# A nanobody against an eL8/eL30/eS12/Gadd45 domain protein

The target is a bacterial ribosomal protein eL8/eL30/eS12/Gadd45 domain-containing protein.

Target sequence: MSLNQKIINLLTICTRAGKTVIGFDAVCAELKLKKVFCVLLASDISPKTKKEIDFYCEKAGVNALMTPIEKEEYGKYLGKQAAVIAVCDKGFADKFRSIVSQEEILK

Starting nanobody, numbered sequentially along the chain: EVQLVESGGGLVQTGGSLRLSCTASGSLSNVLIIGWYRQVPGTQYELVAGINFNGRTKYEDSVKGRFTISRDNAKNTLYLQMNSLKPEDTGMYYCAGKFVSHIEPSWGQGTQVTVSS

Predicted starting complex, target first:
């Protein structure tokens, strides 16, 4: 199963569990409430949006994970394009970090 | 992009020791996985030792008990302590890691380790 498929499969389960928040403004609000355990970033996120979300994530002590999935592809599974997605559950966030980290550096 | 710079390679006799260092331009607290790879020219790279984001280590079977990977986050430096070196350990050693900020892994330029008989 490809990296993209692993991310999307877990995201679908996470969303059905009510543990995702979609979009820059909503994610920043959740970060301020300390309810976010990681953030997923689309590969085509604008540099301005990435700089802003990185600032809020660093302030909150939350990883902003760059993913190889574009906004439009996230949109197919979330119902609208999204550059920024918050994961609001520690267990799911740990699984996302594990998925992204397990892509082999070589091969 | 995060830059990785290796040092500490050299020529050593069988049974000797070396400590490799890898200094990162970014914080090691932002690493998903980082480690040491080696290559003998004309062969494939092989993982020697790695550390993931939760601190778990992995070692290639032939180096277990002889090599120890560690890191000092205050110095942004990854280490490989290589003891009981054998001629088979000869090769170019690379530091490589995947950081949360980037899709592609970062690679150093390598440091040569040569173990003489």
């Amino acid at each position: 199963m490809s990296l993209n498929q692993k991310i999307i499969n877990l995201l679908t389960i996470c969303t059905r569990a009510g543990k995702t928040v979609i979009g820059f403004d909503a994610v920043c609000a959740e970060l301020k409430l300390k309810k976010v355990f990681c953030v997923l970033l689309a590969s085509d996120i604008s540099p301005k949006t990435k700089k802003e979300i990185d600032f809020y994530c660093e302030k909150a002590g939350v990883n902003a994970l760059m993913t190889p999935i574009e906004k439009e592809e996230y949109g197919k599974y979330l119902g609208k394009q999204a550059a920024v997605i918050a994961v609001c559950d520690k267990g799911f966030a740990d699984k996302f970090r594990s998925i992204v980290s397990q892509e082999e550096i070589l091969k | 992009e995060v830059q990785l710079v290796e040092s500490g390679g050299g020529l050593v006799q069988t049974g000797g020791s070396l400590r490799l260092s890898c200094t990162a331009s970014g914080s090691l607290s932002n690493v998903l996985i980082i480690g040491w790879y080696r290559q003998v020219p004309g062969t494939q790279y092989e993982l020697v030792a790695g550390i993931n984001f939760n601190g778990r280590t992995k070692y290639e079977d032939s180096v277990k008990g002889r090599f120890t990977i560690s890191r000092d986050n205050a110095k942004n430096t990854l280490y490989l302590q290589m003891n009981s070196l054998k001629p088979e350990d000869t090769g170019m050693y690379y530091c490589a890691g995947k950081f949360v900020s980037h899709i592609e892994p970062s690679w150093g330029q390598g440091t040569q380790v040569t173990v003489s008989s």

All structures and binding outcomes described here were computed, and none was measured.

## 1. V100->S

With V100->S in CDR3, the nanobody was predicted to bind better. Serine kept valine's backbone pairing with target M66 and its contact with L65, gave up packing against N63, and added a hydrogen bond to the A64 backbone. Binder S29 and N30 also gained hydrogen bonds to target N63. A small hydroxyl side chain probably suited this exposed stretch of strand. The design became the baseline.

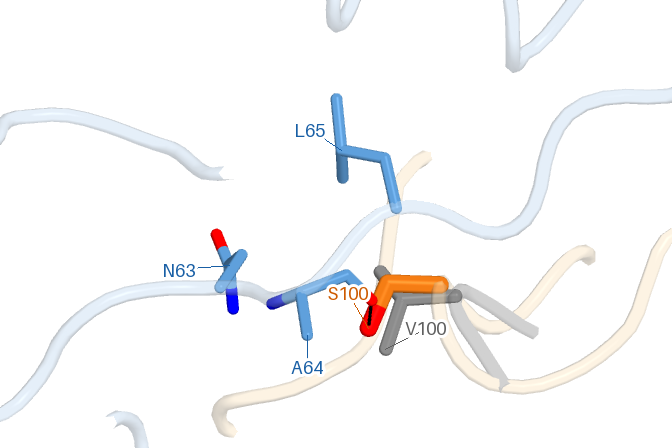
V100->S beside target N63, A64 and L65, with the old side chain gray, the new one orange and target residues blue. Each close-up shows one of several predicted models, with close polar atoms joined by dashes; the text follows the consensus of the predictions, so the two can differ.

## 2. A96->D + S100->F

Predicted affinity decreased with A96->D + S100->F, so the baseline stood. Aspartate lost alanine's faint contact with target I105. Phenylalanine reached target N63, R97 and V100 but could not supply serine's bond to A64, and the nanobody settled in a different position. Either the added charge or the added bulk could have been responsible.

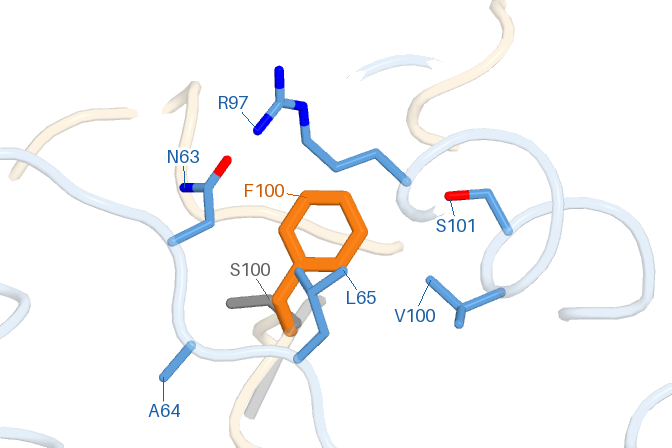
S100->F among target N63, A64, L65, R97, V100 and S101.

## 3. S101->T + I103->L

The CDR3 pair S101->T + I103->L was expected to give a stronger binder. Serine had only grazed target K50, A64 and M66, whereas threonine hydrogen-bonded to K50 through its own backbone. Leucine covered target M66, T67 and P68, as isoleucine had. A few contacts elsewhere lapsed, and neither mutation could be credited alone. Both entered the baseline.

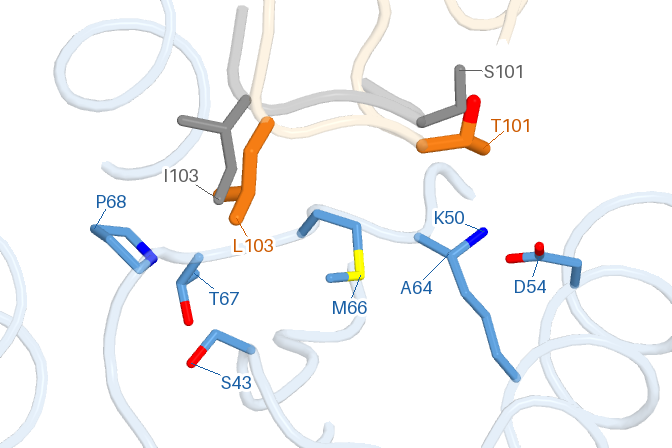
S101->T and I103->L near target K50, D54, M66, T67 and P68.

## 4. S100->V + L103->Y

The design carrying S100->V + L103->Y was predicted to bind far worse and was dropped. It could not be placed reliably on the target, so its contacts were unknown. Valine removed the hydroxyl that had bonded to target A64, and tyrosine may have been too large for leucine's place against M66, T67 and P68.

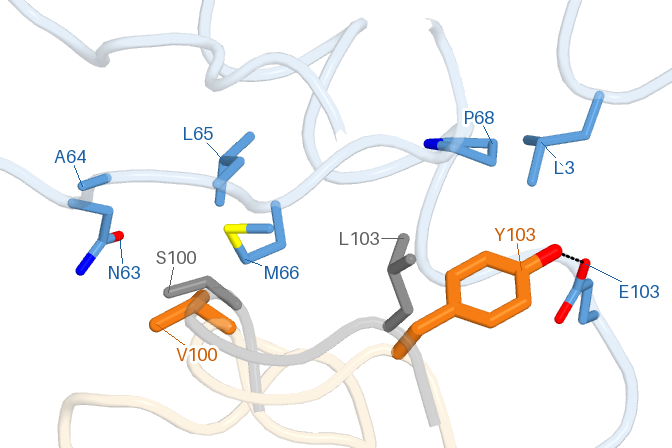
S100->V and L103->Y with target N63, A64, L65, M66 and P68.

## 5. S29->A + H102->V

Predicted affinity increased with S29->A + H102->V, and both mutations joined the baseline. In CDR1, alanine preserved the hydrogen bond to target N63, which came from the binder's backbone and needed no hydroxyl. In CDR3, valine only brushed target M66, like histidine before it. These unchanged contacts did not explain the gain.

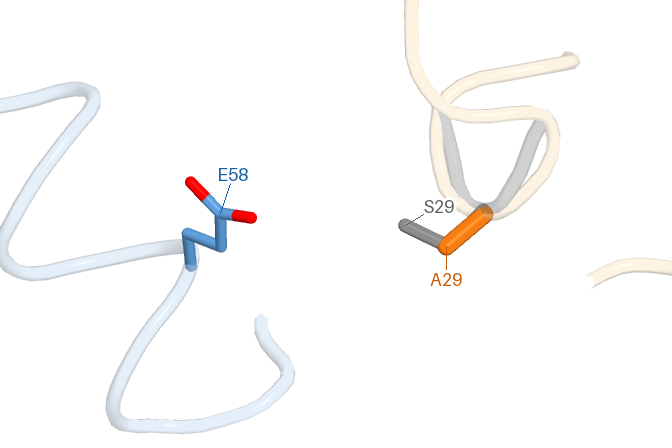
S29->A shown with target E58.

## 6. L32->I + G50->D

L32->I + G50->D gave a much weaker expected binder, which was set aside. In CDR1, isoleucine retained leucine's contacts with target R97, V100 and S101. In CDR2, aspartate lost glycine's slight contact with target L106. The nanobody moved, binder I33 and L47 left L106, and binder Y37 lost its hydrogen bond to the target I105 backbone. A charge beside this hydrophobic patch was a plausible cause, though it was not tested alone.

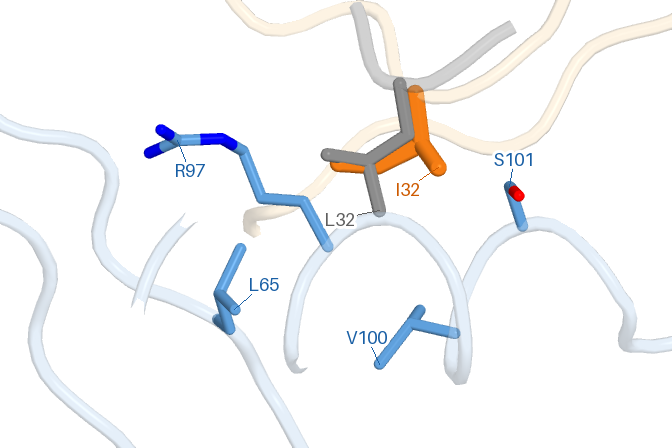
L32->I against target L65, R97, V100 and S101.

## 7. S100->A + L103->I

With S100->A + L103->I, the nanobody was predicted to bind worse than the baseline, which was retained. Alanine kept the backbone pairing with target M66 but lacked the hydroxyl for A64. Isoleucine touched target M66 and T67 but no longer P68. Binder L32 gained a contact with target L65, apparently too little to compensate.

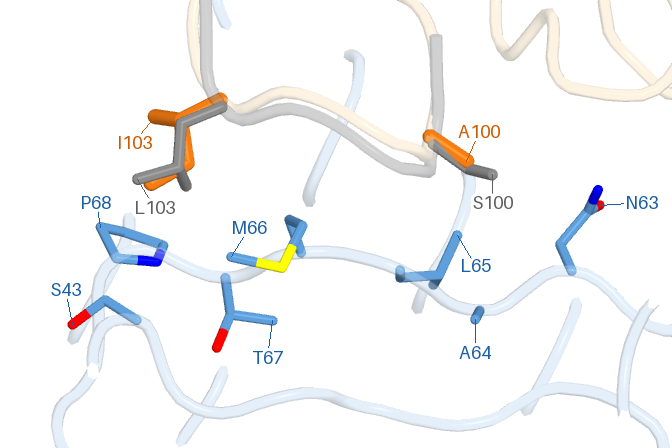
S100->A and L103->I along target N63 to P68.

## 8. L32->Q + P105->I

Predicted affinity decreased sharply with L32->Q + P105->I, and neither was kept. Glutamine stayed against target V100 and S101 and hydrogen-bonded to R97, as did the backbones of binder A29 and V31. At the end of CDR3, however, isoleucine lost proline's contact with target I105. The new polar bonds may not have repaid the loss of hydrophobic packing or of proline's rigidity.

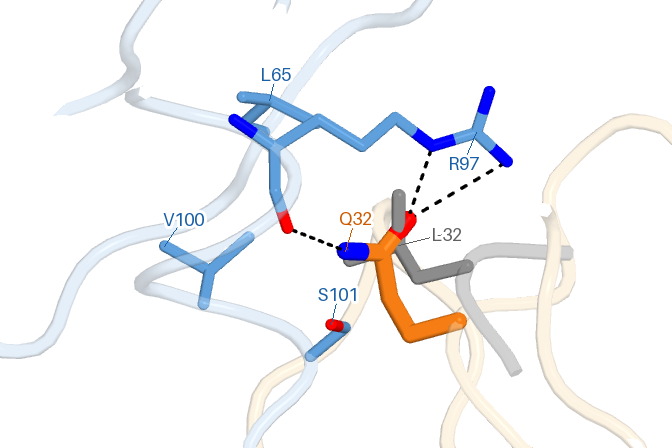
L32->Q beside target L65, R97, V100 and S101.

## 9. I33->M + S100->T

The combination I33->M + S100->T was expected to be a far weaker binder and was discarded. In CDR1, methionine exchanged isoleucine's contacts with target S101 and L106 for I105. Threonine, despite its hydroxyl, did not reproduce the bond to target A64 and leaned on N63, as valine had. Binder Y37 also lost its hydrogen bond to target I105, and binder L47 left L106, so the damage may have come from either site.

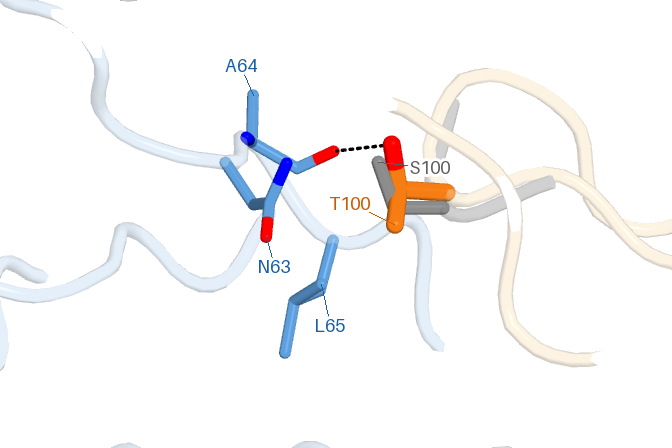
S100->T next to target N63, A64 and L65.

## 10. T101->M + L103->E

After T101->M + L103->E, the nanobody was predicted to bind much worse, leaving the baseline unchanged. It docked differently, with methionine giving up the bond to target K50, taking up backbone pairing with M66 and reaching I7, T67, F96 and V100. Glutamate made no lasting contact, probably because a carboxylate suited the largely nonpolar surface of target M66 and P68 poorly. Binder I33 and L47 again lost target L106.

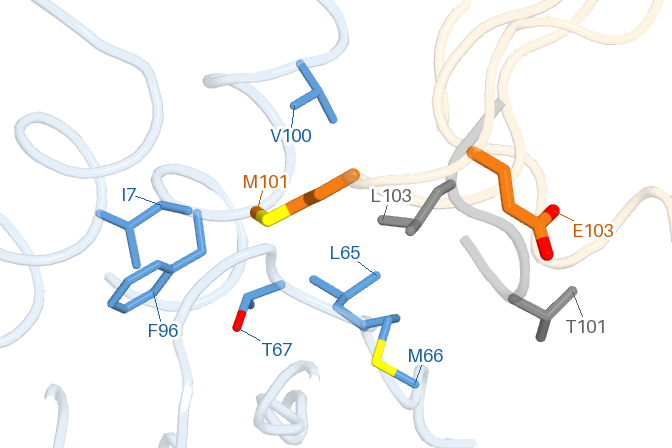
T101->M and L103->E, with the old binder laid onto the new pose, near target I7, M66, T67, F96 and V100.

## 11. N30->Y + T101->A

A large decrease in predicted affinity followed N30->Y + T101->A, and the pair was rejected. Asparagine had hydrogen-bonded to target N63, and threonine's backbone to K50. The new design yielded no trustworthy complex, so the fate of those bonds was unknown. Alanine could in principle have kept a backbone bond, whereas tyrosine was a bulky substitute for a short amide.

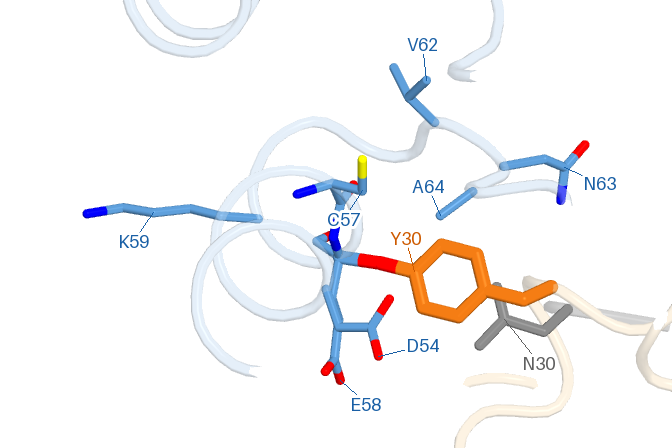
N30->Y near target D54, E58, K59, V62 and N63.

## 12. I33->V + T101->R

I33->V + T101->R was predicted to bind far worse and was not adopted. Arginine kept the bond to target K50 and added a salt bridge to E58, packing against D54 and A64, and backbone pairing with A64. Meanwhile, the shorter valine touched target I105 in place of L106, and binder A29 lost its bond to target N63. Those losses may have outweighed arginine's additions.

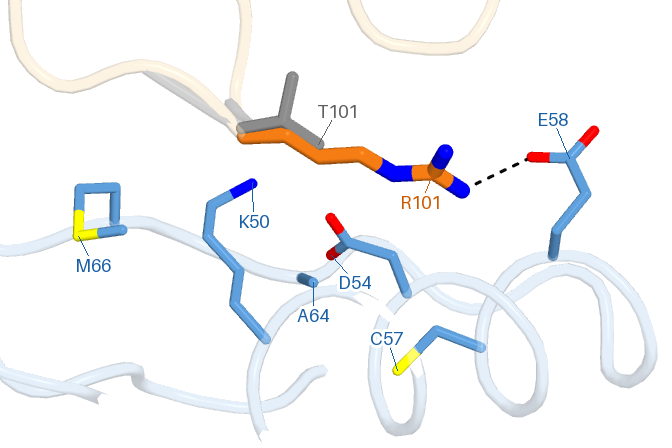
T101->R among target K50, D54, E58, A64 and M66.

## 13. L103->A

On its own, L103->A produced a much weaker expected binder, and leucine was retained. Alanine held none of the contacts with target M66, T67 and P68. Because nothing else was mutated, this was direct evidence that the prediction depended on the side chain here, most likely for its hydrophobic coverage.

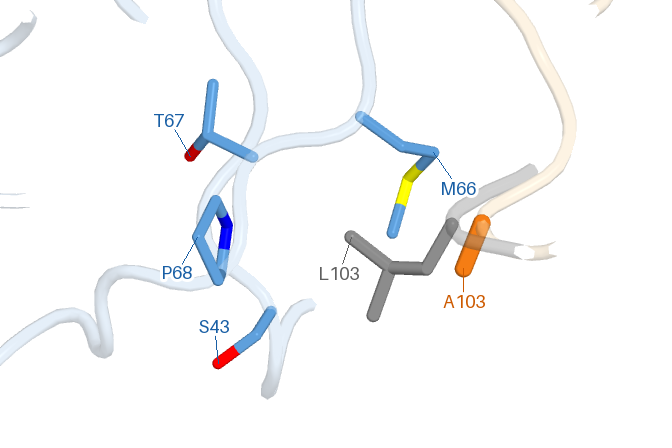
L103->A facing target S43, M66, T67 and P68.

## 14. S100->Y + L103->T

Predicted affinity decreased steeply with S100->Y + L103->T, so the baseline held. No dependable binding arrangement emerged. Tyrosine put a large ring where serine had bonded to target A64, and threonine offered less nonpolar surface than leucine to M66, T67 and P68. Either could have sufficed.

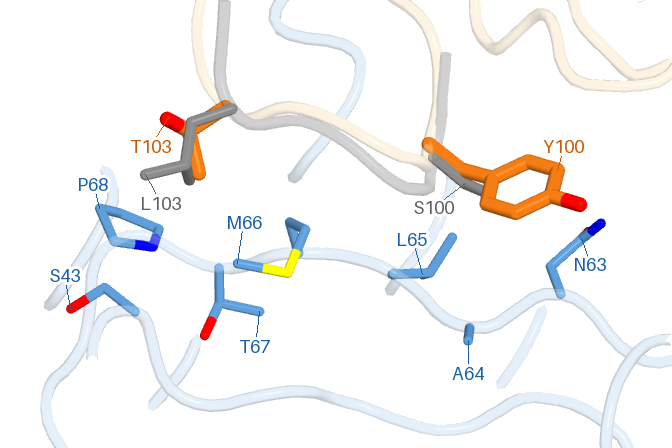
S100->Y and L103->T beside target N63 to P68.

## 15. N30->S

The single mutation N30->S was predicted to bind far worse, and asparagine stayed. Its hydrogen bond to target N63 dwindled to a glancing contact. Serine could also form hydrogen bonds, but it was probably too short to replace the amide here.

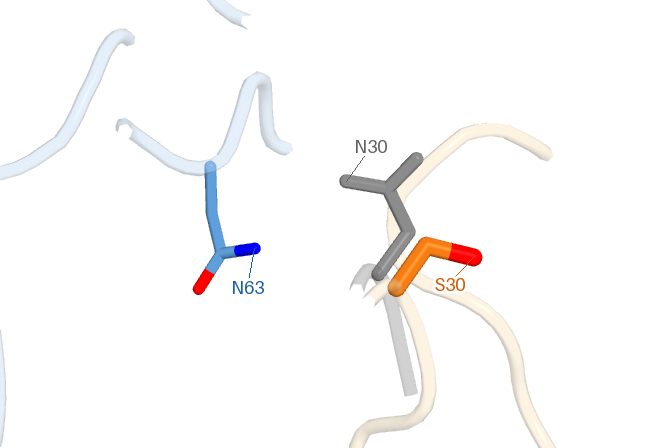
N30->S opposite target N63.

## 16. N54->Q + K58->R

With N54->Q + K58->R in CDR2, predicted affinity was about the same, and the baseline was kept. Glutamine just reached target D94, where asparagine had no persistent partner. Arginine traded lysine's faint contacts with target L106 and K107 for a salt bridge to E103. Such peripheral pairs often add little, since water solvates both charges well.

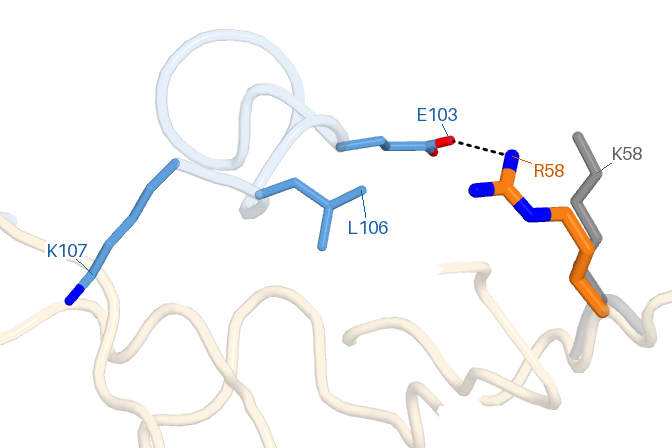
K58->R near target E103, L106 and K107.

## What the target wants from a binder

The best was design 5, carrying S29->A + V100->S + S101->T + H102->V + I103->L. It was predicted to bind far better than the starting nanobody, with moderate confidence in the modelled interface.

Final sequence: EVQLVESGGGLVQTGGSLRLSCTASGSLANVLIIGWYRQVPGTQYELVAGINFNGRTKYEDSVKGRFTISRDNAKNTLYLQMNSLKPEDTGMYYCAGKFSTVLEPSWGQGTQVTVSS

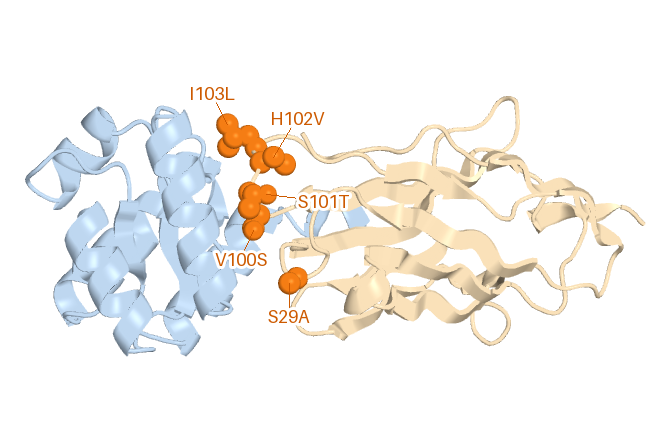
The whole final complex, with the target pale blue, the binder pale orange and side chains that differ from the start as orange spheres.

The predictions favored a CDR3 paired with the target's A64 to M66 strand, with serine at binder position 100 bonding to the A64 backbone. They also favored leucine at binder 103, covering target M66, T67 and P68, and asparagine at binder 30, reaching target N63. Single mutations supported each of these positions. Binder A29 and T101 contributed through their backbones, so their side-chain preferences were less certain.

Along the target's C-terminal helix, the favored design used hydrophobic and aromatic side chains. Binder L32 and F53 lay around target R97, while binder I33, Y37, L47 and P105 gathered around target I105 and L106, with Y37 adding a hydrogen bond.

The predictions argued against shrinking binder 30 or 103. Less conclusively, since these mutations came in pairs, they disfavored aromatic rings at binder 100, acidic residues beside the hydrophobic patches, and changes that loosened the hold on target L106. Extra salt bridges and hydrogen bonds did not make up for disturbed contacts elsewhere.